User: The target is acylphosphatase from Megamonas: MTDVKRYKAILTGRVQGVGLRFFTMENASKLGLTGWVKNMADGTVHLEVQGEDSVITEFVNIIKKGNFIINVETFDAEEIPVIEEEKAFIIRN

The starting binder is a nanobody: QLQLVESGGGLVQAGGSMRLSCAASRNIDYYIMGWHRQAPGKQRELVAKILVDMRVYADSVKGRFTISRDNTKNTVYLQMNSLKVEDTAVYYCAAYSSLLKRWYWGQGTQVTVSS

This is the structural model for those sequences.
């Protein structure tokens, strides 16, 4: 109960136009994480992710590993309040 | 048993910079590593933590402090820039095992910022 955390994060690198938002949504959903991911006009990707820190650690490892198209160079975050009753991880436009 | 040893503390003038290091006695790949601090008369507070490469900062240090890790050296760093007198504290390296639900702590290193 008290182990659930929420983070807002900014991702830089080769992160737009490379399928990262779908990659993120798929992996977050498989891990039972909730939140959202969005492309920003400045070329960065913003996300919010919620779950236990151990599961979020696995999620970050997957995203930083990327694939041969996706390359996340920086992943900086801030803890924010948990949103109760959030059910899904979605792409925001 | 994981042991953590901090180094790099000392006296610095306000506006100055200082880098803390934390050497771990074993592989840190699977730990959430971080820095906490305790000023006199205050509770220990989170300064920064790093989950793989995701870096999380307290509001009071954001933009001034940078956490990093070098897993090949089992070492975590805290780069502190634009130091303020309010940053004066004992700084502790910490490791969290999500498997064991348990924190491991170093002995602490004193950082004193003078005006």
């Amino acid at each position: 109960m008290t182990d659930v955390k929420r983070y807002k994060a900014i991702l830089t690198g080769r992160v737009q136009g490379v399928g990262l938002r779908f990659f993120t949504m798929e992996n977050a959903s498989k891990l039972g994480l909730t939140g959202w991911v969005k492309n920003m006009a400045d070329g960065t990707v913003h996300l919010e992710v919620q779950g236990e820190d151990s599961v979020i650690t696995e999620f970050v490892n997957i995203i930083k590993k990327g694939n041969f198209i996706i390359n996340v160079e920086t992943f900086d975050a801030e803890e924010i309040p948990v949103i109760e009753e959030e059910k899904a991880f979605i792409i925001r436009n | 048993q994981l042991q953590l040893v901090e180094s790099g503390g000392g006296l610095v003038q306000a506006g100055g910079s200082m880098r803390l290091s934390c050497a771990a006695s074993r592989n840190i790949d699977y730990y959430i590593m971080g820095w906490h601090r305790q000023a006199p008369g205050k509770q220990r507070e989170l300064v920064a933590k790093i989950l793989v490469d995701m870096r999380v900062y307290a509001d009071s240090v954001k933009g001034r402090f940078t956490i990093s890790r070098d897993n090949t050296k089992n070492t975590v760093y805290l780069q502190m820039n634009s130091l303020k007198v309010e940053d004066t504290a004992v700084y502790y390296c910490a490791a969290y095992s999500s498997l064991l639900k348990r924190w491991y702590w170093g002995q602490g290193t004193q950082v004193t910022v003078s005006s």

Where does it sit?

Advisor: It lies across the target's helix from D53 to K64 and the neighbouring strands carrying Y7 and T74 to E79. Numbering is sequential along each chain, with no antibody scheme. All structures and effects here are computed predictions for the interface, not measurements. Each trial is compared with the parent, the best design so far.

User: Binder V56, in CDR2, rests against target Y7 and E78. What happens to binding with V56→I?

Advisor: Predicted binding deteriorates. The variant has no reliable pose, so crowding by the extra carbon is only a guess. V56 stays.

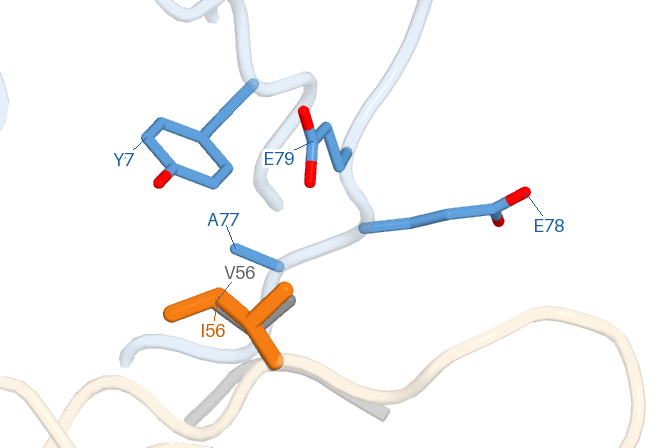
V56→I beside target Y7, A77, E78 and E79, with the old side chain gray, the new one orange and target residues blue. Throughout, dashed lines are the polar contacts of just the one model drawn; the discussion ignores those that don't recur across predictions.

User: In CDR3, binder S98 touches target S54. Is binding diminished by S98→T?

Advisor: No, it is predicted to be enhanced, and T98 joins the parent. Threonine touches the same serine; its added methyl may improve the fit or steady the loop.

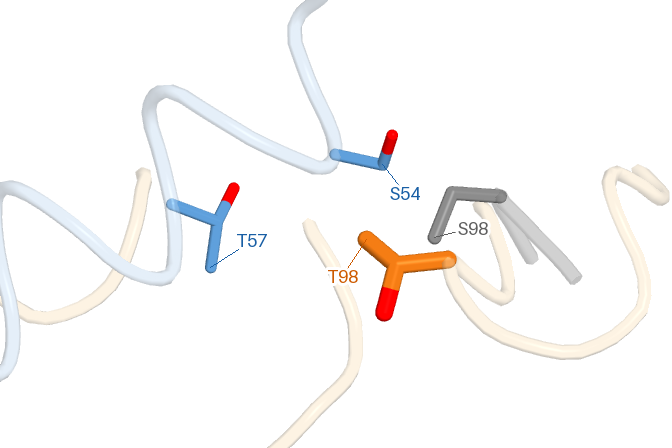
S98→T near target S54 and T57.

User: Binder K49, in CDR2, forms a salt bridge with target D53, packs against and hydrogen-bonds to target Y7, and lies near the like-charged target K5. Would K49→L lose grip?

Advisor: Yes, its modelled grip loosens sharply, leaving no dependable pose. Losing both polar bonds probably outweighs any relief from repulsion.

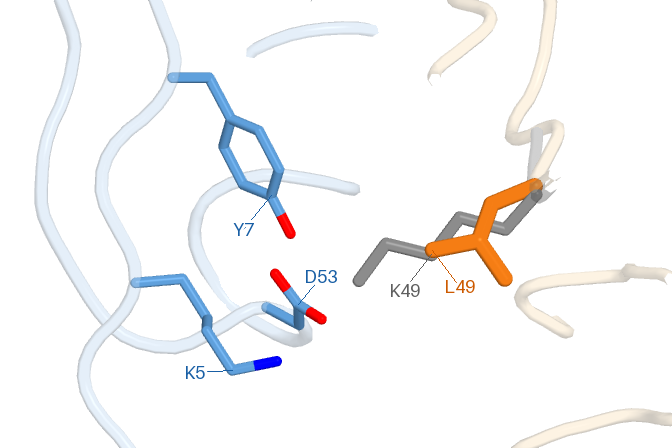
K49→L, overlaid on the parent's pose, with target K5, Y7 and D53.

User: Binder L51, in CDR2, only grazes D53, I56, T57 and V60 on the target helix. Which way does L51→F shift affinity?

Advisor: Steeply downward, in the prediction. The binder cannot be placed with confidence, perhaps because a rigid ring is too bulky here.

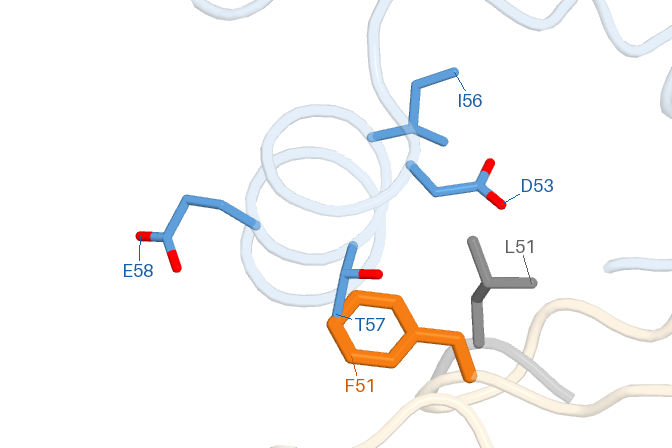
L51→F, overlaid on the parent's pose, with target D53, I56, T57 and E58.

User: Binder K101, in CDR3, makes a salt bridge to target E52. Would K101→N outcompete the parent?

Advisor: No, it is expected to lose badly, and its placement is uncertain. Short, neutral asparagine presumably cannot replace the charge pair.

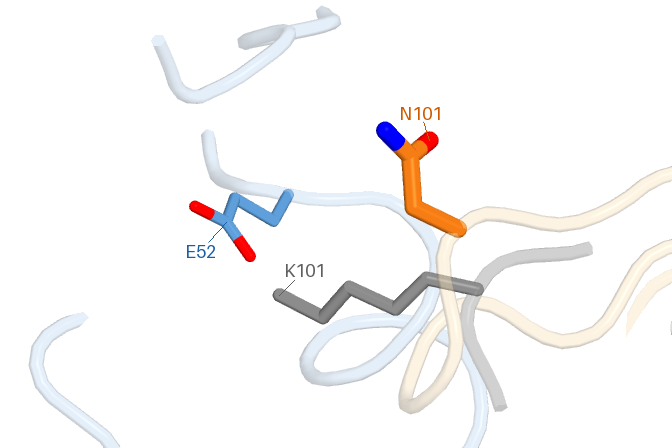
K101→N, overlaid on the parent's pose, with target E52.

User: Back at binder L51 and its light contact with the helix, does L51→K gain or lose affinity?

Advisor: It loses much of its predicted affinity, and no clear pose emerges. A charge may be costly to bury beside the target's nonpolar I56 and V60.

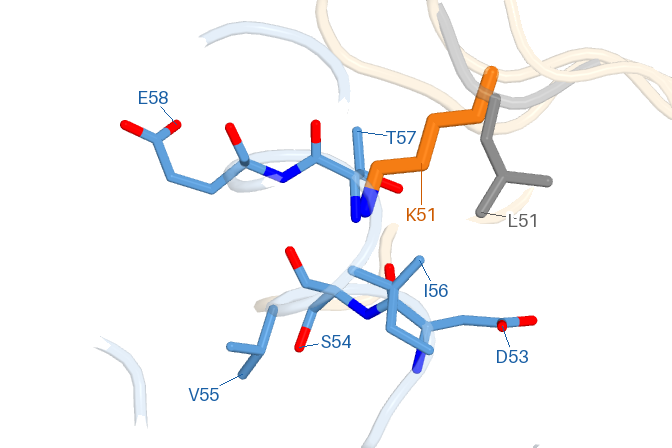
L51→K, overlaid on the parent's pose, with target D53 to E58.

User: What happens with K49→V, which replaces the binder lysine bonded to target Y7 and D53?

Advisor: Computed binding deteriorates greatly, without a trustworthy pose. Valine, like leucine, can make neither bond, which suggests that the lysine's charged tip matters.

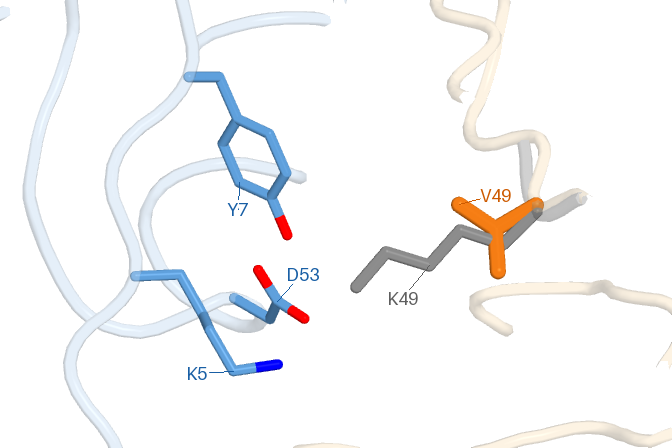
K49→V, overlaid on the parent's pose, with target K5, Y7 and D53.

User: The binder's own D53, in CDR2, lies against target K64 in a salt bridge. Is binding diminished by D53→I?

Advisor: Yes, predicted binding is greatly diminished and the pose is unresolved. Isoleucine likely leaves the target lysine without its charge partner.

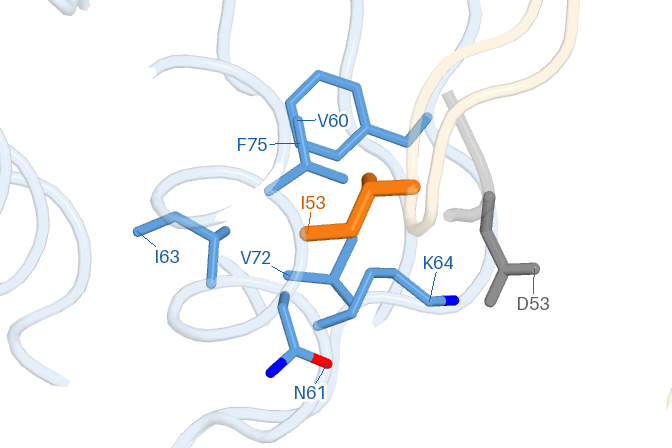
Binder D53→I, overlaid on the parent's pose, with target residues including V60, N61 and K64.

User: Would K101→R, replacing the binder lysine paired with target E52, lose grip?

Advisor: No, its modelled grip stays about the same, so the parent keeps K101. Arginine pairs with both E52 and D3 of the target. Positive charge seems to be what counts, with no evident gain from the added bridge.

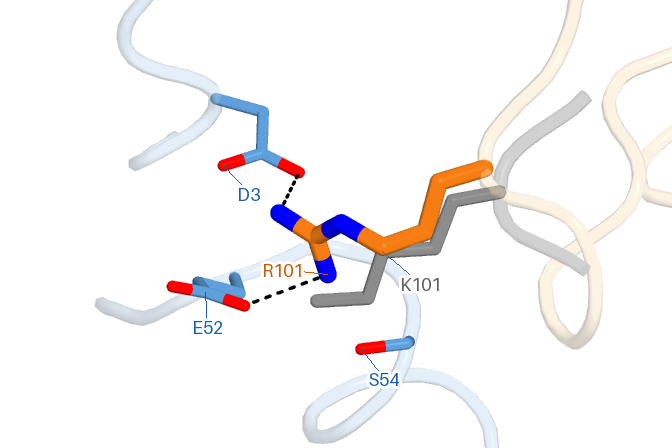
K101→R near target D3, E52 and S54.

User: Binder M54, in CDR2, nestles among target Y7, V60, F75 and A77. Predict how M54→V shifts affinity.

Advisor: Expected affinity drops a long way, and no convincing pose remains. Valine is probably too short to fill this hydrophobic patch between helix and strands.

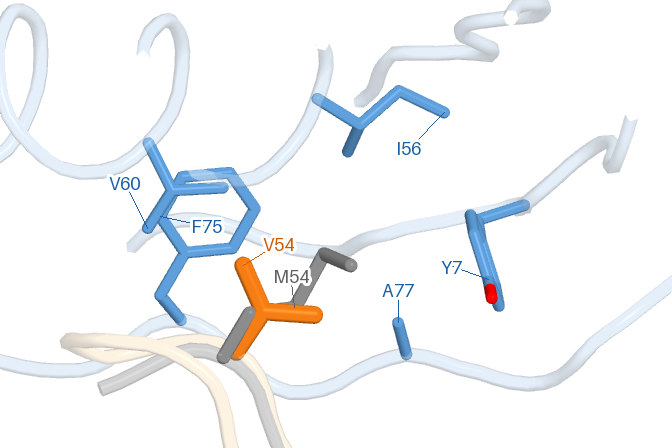
M54→V, overlaid on the parent's pose, with target Y7, I56, V60, F75 and A77.

User: Would M54→I, at that same patch, outcompete the parent?

Advisor: No, it is predicted to lose heavily, again with uncertain placement. Isoleucine is about as large as methionine, so the reach and flexibility of an unbranched chain may be what the patch needs.

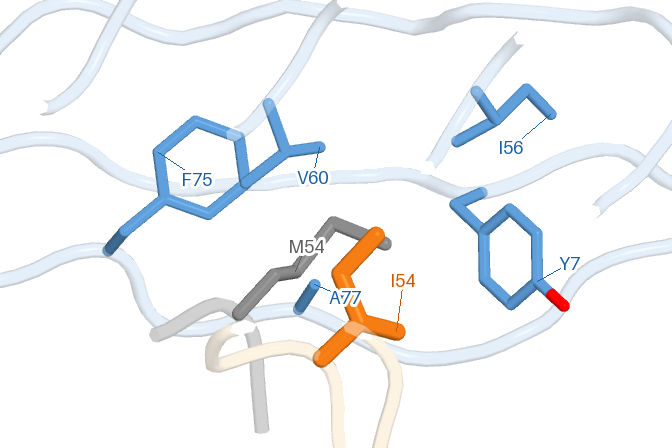
M54→I near target Y7, I56, V60, F75 and A77.

User: Binder T98 sits against target S54. Does T98→D gain or lose affinity?

Advisor: It loses predicted affinity, although aspartate keeps the contact and adds a hydrogen bond to that serine. Its negative charge may be unwelcome near target E52 and D53. T98 stays.

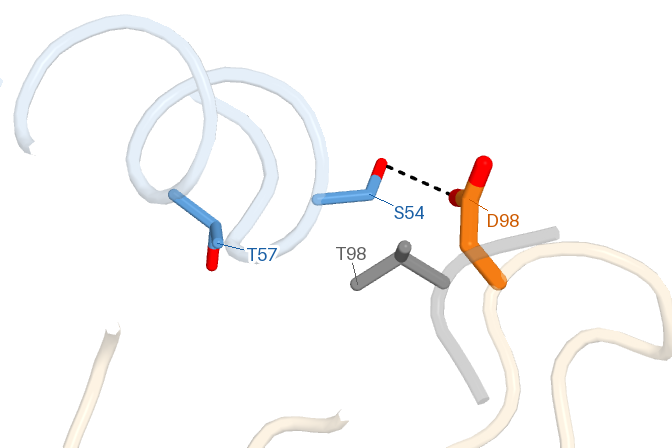
T98→D near target S54 and T57.

User: In CDR1, binder I32 leans on target D53. What happens to binding with I32→Y?

Advisor: Modelled binding deteriorates severely. There is no reliable pose to inspect, but the large ring plausibly crowds the start of the helix.

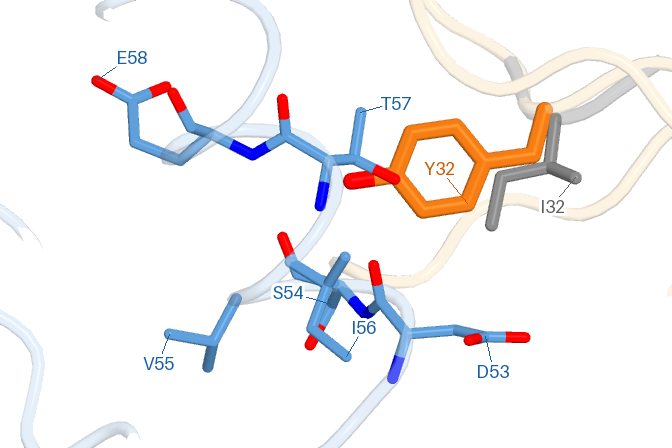
I32→Y, overlaid on the parent's pose, with target D53 to E58.

User: Binder L51 still just brushes the target helix. Is binding diminished by L51→I?

Advisor: No, predicted binding is enhanced, and I51 is carried forward with T98. Isoleucine packs against target Y7 and T57. Given how phenylalanine and lysine fare, the space seems to suit a medium-sized nonpolar residue, with branching near the backbone fitting better.

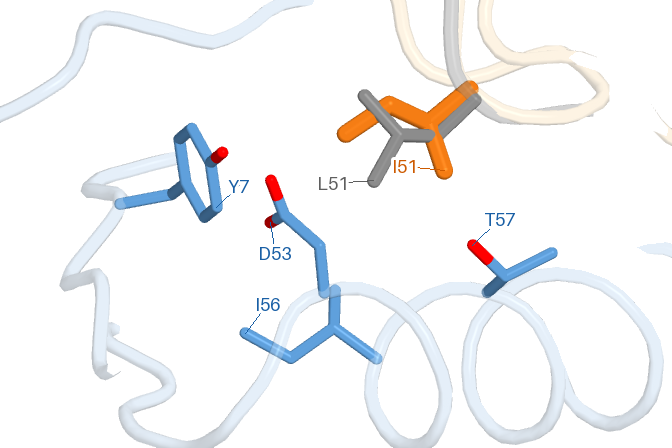
L51→I near target Y7, D53, I56 and T57.

User: Binder L99, in CDR3, has no lasting contact with the target. Would L99→S lose grip?

Advisor: No, its computed grip is about the same. Serine makes no steady contact either, which probably explains the tolerance. The parent keeps L99.

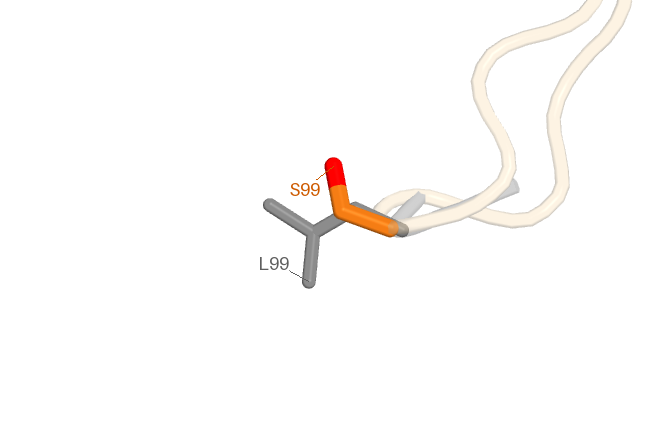
L99→S, with no target residue close enough to draw.

User: Binder R55, in CDR2, makes backbone hydrogen bonds with target F75 and A77 and a salt bridge with target D76. Which way does R55→I shift affinity?

Advisor: Downward; predicted affinity drops. The backbone bonds persist and binder K62 gains packing against target E78, but the bridge to D76 disappears, which is the likely cost.

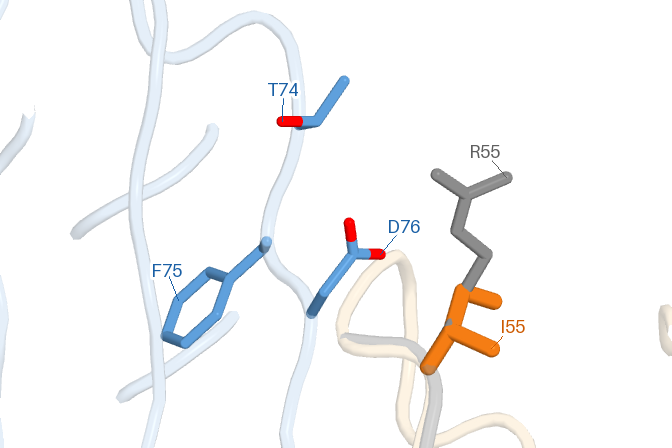
R55→I near target T74, F75 and D76.

User: Binder Y57, in CDR2, hydrogen-bonds backbone to backbone with target A77. Would Y57→H outcompete the parent?

Advisor: Yes, it is predicted to, and H57 is kept. Histidine makes the same backbone bond, so the contacts do not explain the gain.

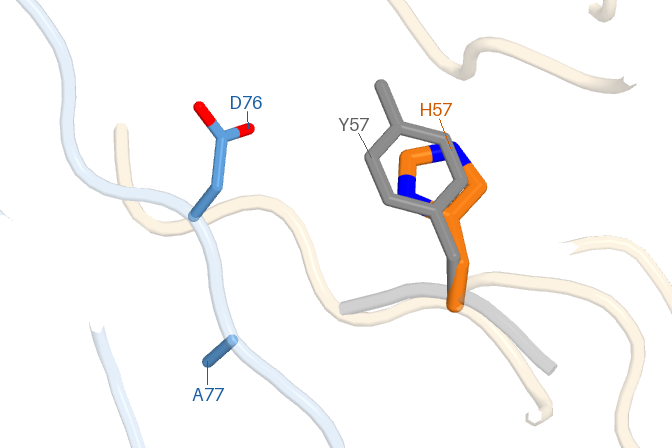
Y57→H near target D76 and A77.

User: Which design ranks best overall?

Advisor: The one combining the swaps S98→T, L51→I and Y57→H: QLQLVESGGGLVQAGGSMRLSCAASRNIDYYIMGWHRQAPGKQRELVAKIIVDMRVHADSVKGRFTISRDNTKNTVYLQMNSLKVEDTAVYYCAAYSTLLKRWYWGQGTQVTVSS

Its predicted binding is far better than the starting design's, and its interface is modelled with confidence.

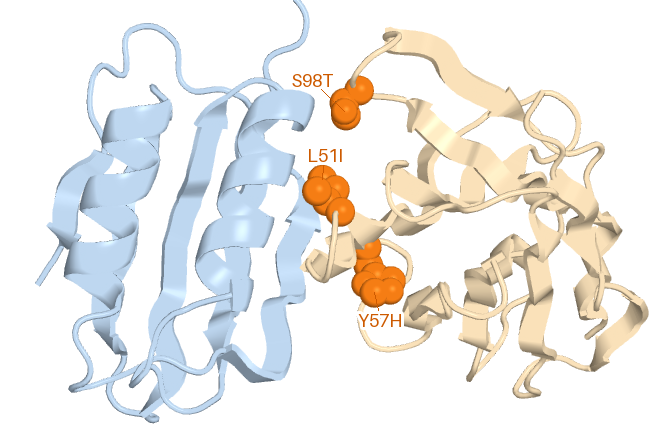
The whole final complex, with the target pale blue, the binder pale orange and side chains that differ from the start as orange spheres.

User: What does this target want from a binder?

Advisor: The predictions favor an interface built mainly on CDR2. Around target Y7, they prefer closely fitted nonpolar binder residues: isoleucine at 51, flexible methionine at 54 and valine at 56. The binder's backbone at 55 and 57 pairs with the target strand carrying F75 and A77, and histidine is preferred to tyrosine at 57.

Around that core they favor complementary charges: binder K49 with target D53, binder D53 with target K64, binder R55 with target D76, and lysine or arginine at binder 101 with target E52. Small, neutral threonine suits binder 98, while 99 tolerates serine.

In the binder, they argue against making those charged residues neutral, putting large rings at 32 or 51, placing lysine at 51 or aspartate at 98, branching the side chain at 54, or enlarging V56 to isoleucine.